Client: My target is a bacterial HTH hxlR-type domain-containing protein: MLDQVGDKWSMLILIALAAGPRRFSALARLLPDISKRMLTQTLRGLERDGFVEREVFATKPPSVEYRLSDLGSTLLDPLAQLVRWAERSHPAIRSAQTRFDAAGG

My starting nanobody, numbered sequentially, is: QVQLQESGGGLVQAGGSLRLSCTTSGFTSEYSEDSWFRQAPGEEREFVGAIDSLAGLTDYADSVKGRFTISRDNAKNTFYLQMNSLKTEDTAVYYCAKKQRVRVGGGSEIYQYWGQGTQVTVSS

Here is the predicted structure of the unmutated complex.
Amino acid sequence: MLDQVGDKWSMLILIALAAGPRRFSALARLLPDISKRMLTQTLRGLERDGFVEREVFATKPPSVEYRLSDLGSTLLDPLAQLVRWAERSHPAIRSAQTRFDAAGG
Amino acid sequence: QVQLQESGGGLVQAGGSLRLSCTTSGFTSEYSEDSWFRQAPGEEREFVGAIDSLAGLTDYADSVKGRFTISRDNAKNTFYLQMNSLKTEDTAVYYCAKKQRVRVGGGSEIYQYWGQGTQVTVSS
């Protein structure tokens, strides 16, 4: 469970899909540090686990979008809580890092 | 009712800067994307950039990347478009927009809302 949703890229992809469906290129632009290979692998994993759905539209040319499934959307609340905790805790974490570094690490 | 109101448009010389604001009210979801679009006379409305509500992930059209910056001030229910190094081709009506994910029954729906637009004119 945590291996599938607890890694950095899975969390960021779920967040990137929070406000609606996106094409692969849009996800790549939102996450500029991910390689295309890693983005592909992570999307496949999220799709396999039922958190993300891949949808093909009959347009000319055909278009493909990724979106949160109903199950995937239920992860947004826990993720938001974690993000907010991290934002609140950032000053304390930085202070601890400074103390560690000053003690010669 | 979600309402969006743009401000800050006007006339500016090429090479100059402008800051647009979008004040929002009536939203009900913490899972949103705030975005800017523009439409020049005789052209289709085009995406300019967006920022998400959770992690601050940003996306920009290639034509504005490096020159425009989106930011948010949640305490003021306002988001911004800082436009630097303006070019005459940036002349357009600029619209702010907001997408929200709202839980409905056993799933969720995405609703998108638009402002009225503000004119930006870049003179040579």

Consultant: All structures and outcomes here come from comparing computed predictions, not from measurements.

Client: Should I prioritize Leu54Ile + Arg103His + Gly106Arg in the binder?

Consultant: Leu54 in CDR2 rests against target Ile15 and Ala80, while Arg103 and Gly106 in CDR3 graze target Ser73 and Asp70, respectively. Deprioritize it; predicted binding falls sharply. No reliable pose emerges, and no single substitution can be blamed.

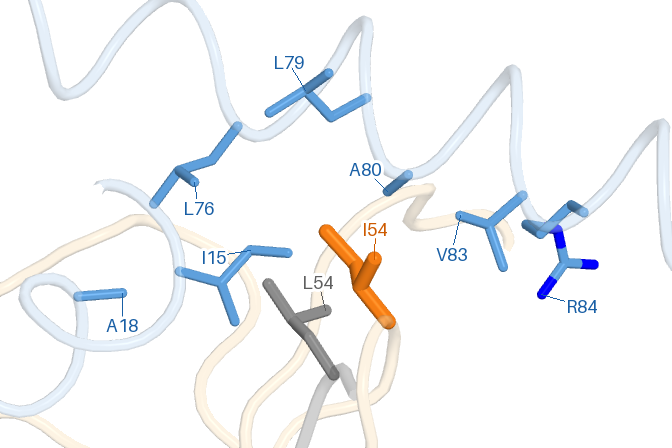
Leu54Ile near target Ile15 and Ala80, with the old side chain gray, the new one orange and target residues blue. These views use one predicted model apiece and draw its polar contacts as dashes; only those that persist from model to model count as bonds in the text.

Client: Is Tyr31Ser + Lys99Asn a weaker or stronger partner?

Consultant: Tyr31 in CDR1 lies against target Leu76 and Asp77, hydrogen-bonding to the latter's backbone and side chain. Lys99 in CDR3 brushes target Ala19. Much weaker, the predictions suggest, with no dependable pose. Serine may be too small to replace the ring, though Lys99Asn could contribute.

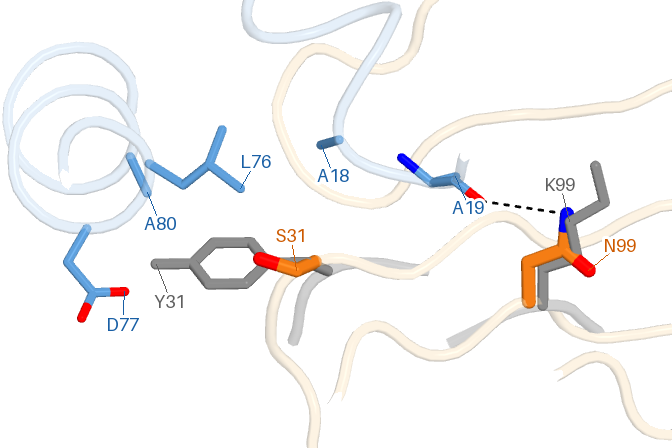
Tyr31Ser + Lys99Asn near target Ala19, Leu76 and Asp77.

Client: Does Ser32Ala + Leu54Asp + Arg103Ser make a weaker binder?

Consultant: Ser32 in CDR1 grazes target Ala19, Leu54 meets target Ile15 and Ala80, and Arg103 skims target Ser73. Yes, it is predicted to be far weaker. Its placement is uncertain, but aspartate's charge plausibly suits that nonpolar patch poorly.

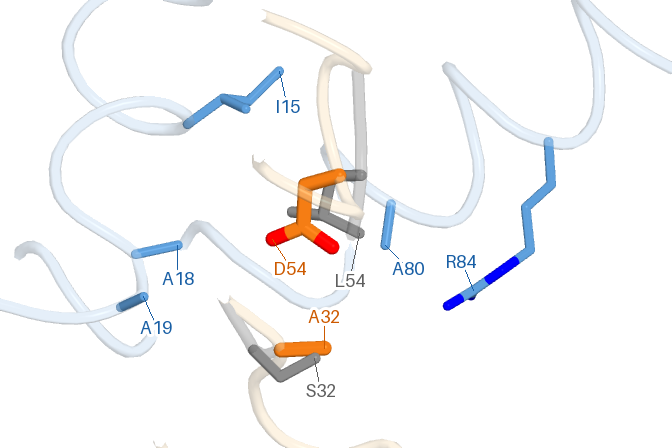
Leu54Asp + Ser32Ala, overlaid on the earlier pose, near target Ile15, Ala19 and Ala80.

Client: Does Tyr31Phe compromise recognition?

Consultant: Tyr31 touches target Leu76 and hydrogen-bonds to target Asp77. No, predicted recognition improves, and this becomes the working design. Phe31 gives up the hydrogen bonds but contacts target Ala18, Leu76, Asp77 and Ala80, while binder Leu54 gains target Val83. This largely nonpolar site seems to prefer a ring without a hydroxyl, which is costly to remove from water.

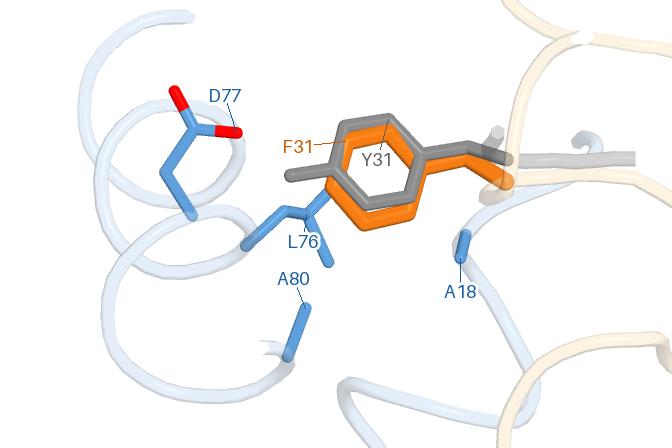
Tyr31Phe among target Ala18, Leu76, Asp77 and Ala80.

Client: Should I prioritize Phe31Leu + Asp59Gly + Arg101His?

Consultant: Phe31 occupies that same site. Asp59 in CDR2 touches target Leu30 and forms a salt bridge with target Arg29. Arg101 in CDR3 hydrogen-bonds to the target backbone at Leu17 and Ala18. No, expected binding drops steeply, leaving no trustworthy pose. Disturbing three anchors together is probably too much.

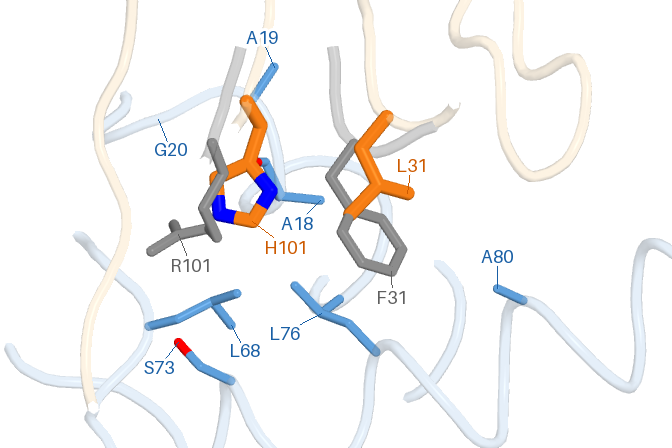
Arg101His + Phe31Leu near target Ala18, Leu68 and Leu76.

Client: Is Glu30Asp + Thr58Asn + Arg101Leu weaker or stronger?

Consultant: Glu30 in CDR1 pairs with target Arg84 but sits near the like-charged target Asp77. Thr58 in CDR2 brushes target Arg29 and Leu30, and Arg101 holds the target backbone. Weaker, by prediction. Asp30 keeps the salt bridge and Asn58 stays peripheral. Leu101 touches target Ala18, but its side chain cannot hydrogen-bond, which may explain the decline.

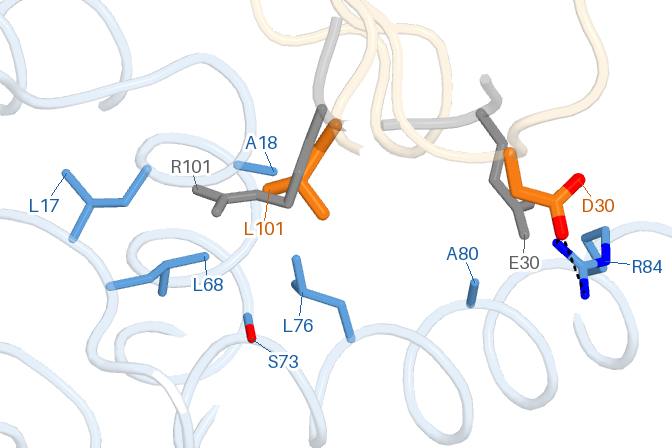
Arg101Leu + Glu30Asp near target Leu17, Ala18 and Arg84.

Client: Does Phe31Tyr + Thr58Lys weaken the binder?

Consultant: Phe31 contacts target Ala18, Leu76, Asp77 and Ala80; Thr58 skims target Arg29 and Leu30. Yes, modelled binding is weaker. Tyr31 makes hydrogen bonds again but loses target Ala18, while Lys58 remains marginal. That fits a preference for phenylalanine.

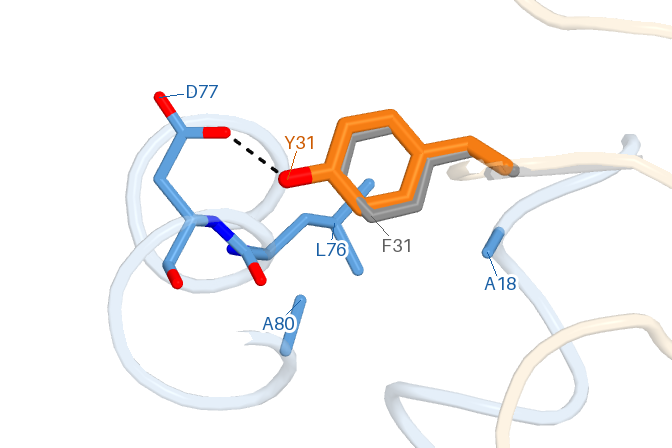
Phe31Tyr among target Ala18, Leu76, Asp77 and Ala80.

Client: Does Asp52Ser + Leu54Phe + Thr58Ile compromise recognition?

Consultant: Asp52 in CDR2 grazes target Ile15, Leu54 nestles against target Ile15, Ala80 and Val83, and Thr58 skims target Arg29 and Leu30. Yes, predicted recognition suffers. Ser52 has no consistent contact. Phe54 keeps leucine's partners, but binder Ala55 loses target Ile15 and binder Phe31 loses target Asp77. The larger ring may displace its neighbors, though it is not tested alone.

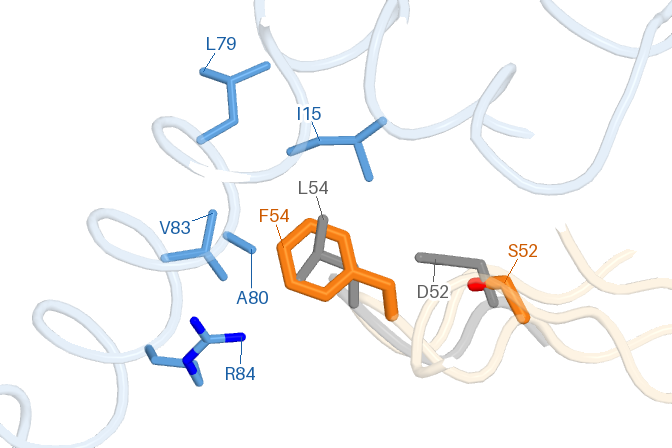
Leu54Phe + Asp52Ser near target Ile15, Ala80 and Val83.

Client: Should I prioritize Ala55Val?

Consultant: Ala55 in CDR2 leans on target Ile15. No particular reason; predicted binding is about the same, so the working design stands. Val55 also reaches target Val83, suggesting room for a larger nonpolar group but little reward.

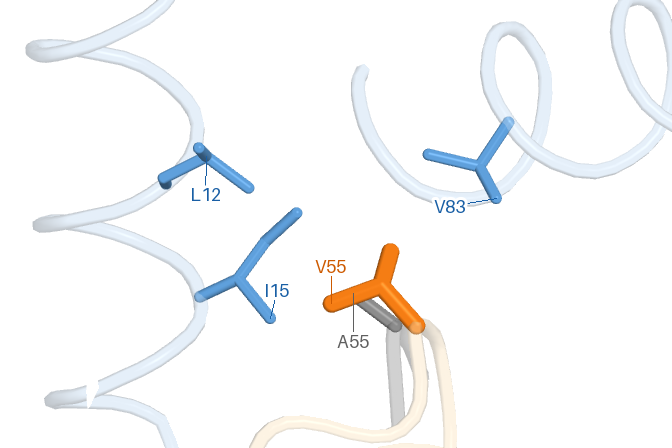
Ala55Val beside target Leu12, Ile15 and Val83.

Client: Is Glu33Gln + Arg101Val + Arg103Asn a weaker or stronger partner?

Consultant: Glu33 in CDR1 forms a salt bridge with target Arg22, and Arg101 bonds to the target backbone. In the working design, Arg103 pairs with target Asp77. Far weaker, the predictions indicate, without a credible pose. Removing these charged side chains probably sacrifices their polar links together.

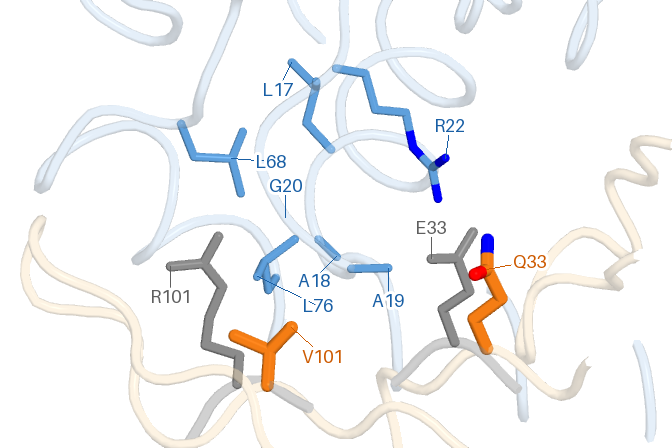
Arg101Val + Glu33Gln near target Leu17, Ala18 and Arg22.

Client: Does Ala55Val + Arg103Lys + Gln112Glu make a weaker binder?

Consultant: Ala55 touches target Ile15, Arg103 pairs with target Asp77, and Gln112 in CDR3 has no lasting contact. No, a stronger one is predicted, and it becomes the working design. Val55 adds target Val83, Lys103 keeps the salt bridge, and Glu112 stays unengaged. Since Ala55Val alone is neutral, the gain presumably involves the other substitutions, although the contacts don't show how.

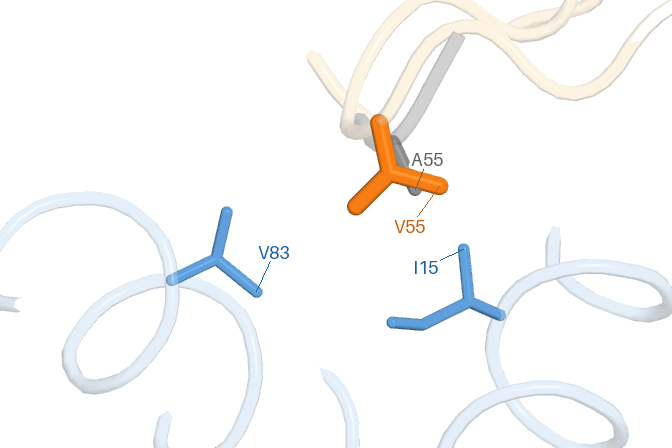
Ala55Val beside target Ile15 and Val83.

Client: Does Thr58Lys compromise recognition?

Consultant: Thr58 only brushes target Arg29 and Leu30. No, modelled recognition is essentially unaffected, and threonine stays. Lys58 is equally peripheral, which suggests tyrosine causes the decline with Phe31Tyr + Thr58Lys.

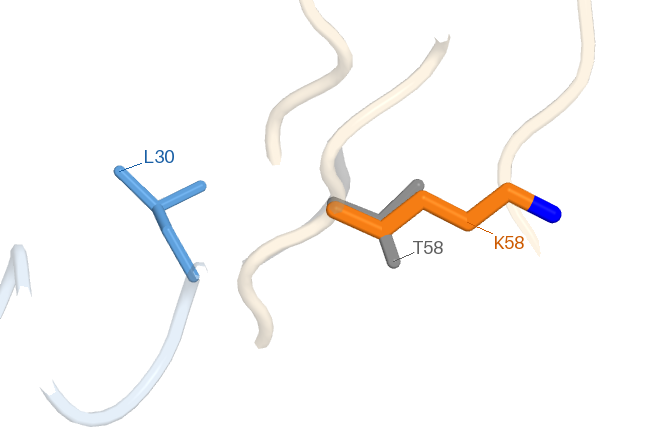
Thr58Lys beside target Leu30.

Client: Should I prioritize Glu30Tyr + Ser32Trp + Lys99Leu?

Consultant: Glu30 pairs with target Arg84, while Ser32 and Lys99 graze target Ala19. No, predicted binding falls a long way. Tyr30 contacts target Leu76 and Asp77, trading its salt bridge for a backbone hydrogen bond. Trp32 skims target Arg84, and Leu99 rests on target Ala19. Binder Phe31, Asp59 and Ile110 each lose some packing, so the added bulk may shift the interface.

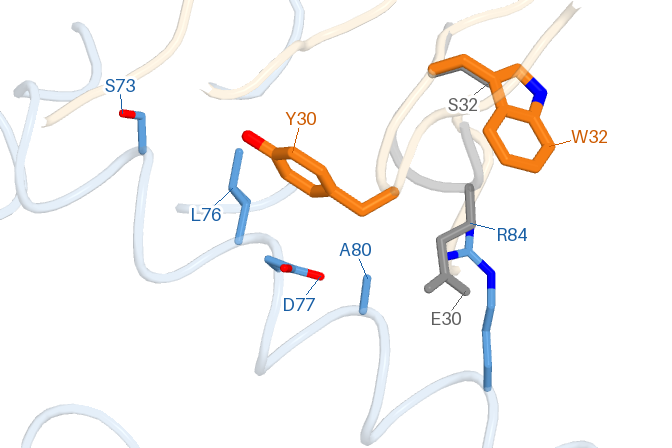
Glu30Tyr + Ser32Trp near target Leu76, Asp77 and Arg84, with the old binder overlaid on the new pose.

Client: Is Lys99Trp weaker or stronger?

Consultant: Lys99 scarcely reaches target Ala19. Much weaker, according to the prediction. Trp99 makes the same faint contact, so the contacts don't explain the loss. Perhaps lysine supports the shape of CDR3.

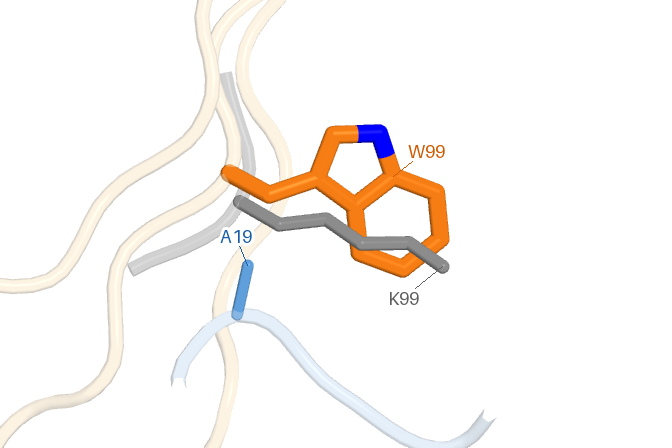
Lys99Trp beside target Ala19.

Client: Does Ile110Leu weaken the binder?

Consultant: Ile110 in CDR3 covers Ala19 and Gly20 in a target loop. No, computed binding is about unchanged, and isoleucine stays. Leu110 covers the same residues, so either nonpolar shape seems adequate.

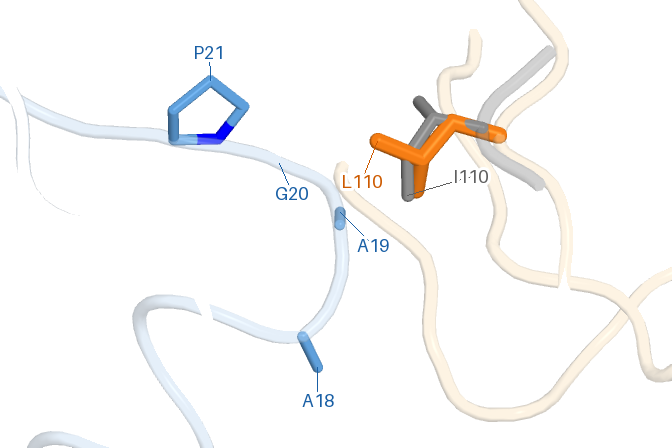
Ile110Leu beside target Ala19 and Gly20.

Client: Does Thr28Ile + Asp52Glu compromise recognition?

Consultant: Thr28 in CDR1 has no persistent target contact, and Asp52 grazes target Ile15. No, predicted recognition improves, and both substitutions enter the working design. Ile28 remains unengaged, Glu52 still just grazes target Ile15, and binder Phe31 loses target Asp77. These contacts neither explain the gain nor show which substitution matters.

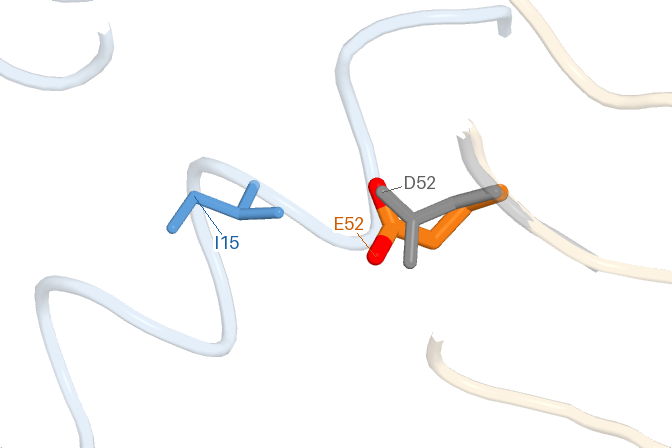
Asp52Glu beside target Ile15.

Client: Which design is best overall?

Consultant: The one carrying Thr28Ile + Tyr31Phe + Asp52Glu + Ala55Val + Arg103Lys + Gln112Glu, predicted to bind far better than the start: QVQLQESGGGLVQAGGSLRLSCTTSGFISEFSEDSWFRQAPGEEREFVGAIESLVGLTDYADSVKGRFTISRDNAKNTFYLQMNSLKTEDTAVYYCAKKQRVKVGGGSEIYEYWGQGTQVTVSS

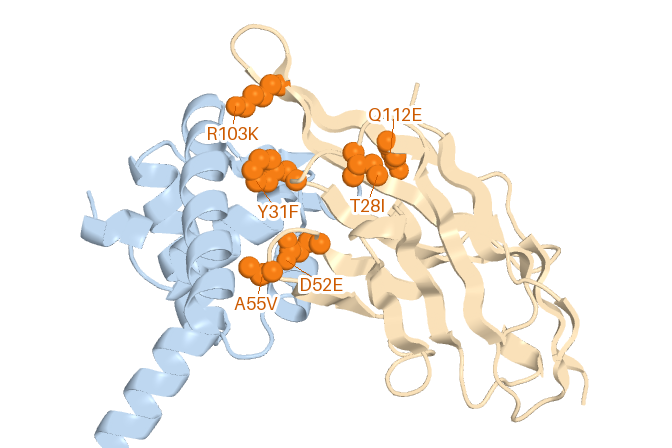
The whole final complex, with the target pale blue, the binder pale orange and side chains that differ from the start as orange spheres.

Client: What does this target want from a binder?

Consultant: The predictions favor a nonpolar center: phenylalanine at binder position 31 against target Ala18, Leu76 and Ala80, leucine at 54 against target Ile15, Ala80 and Val83, and valine or alanine at 55. Binder Leu57 extends the packing to target Ala16, Leu30 and Leu31, and isoleucine or leucine at 110 covers target Ala19 and Gly20.

Around that center, they favor salt bridges from binder Glu30, Glu33, Asp59 and Lys103 to target Arg84, Arg22, Arg29 and Asp77, respectively, with binder Arg101 hydrogen-bonding to the backbone of target Ala18.

They disfavor tyrosine at binder position 31 and especially tryptophan at 99. Designs that shrink residue 31 or replace Leu54 or Arg101 also fare poorly, though that evidence comes only from combined substitutions.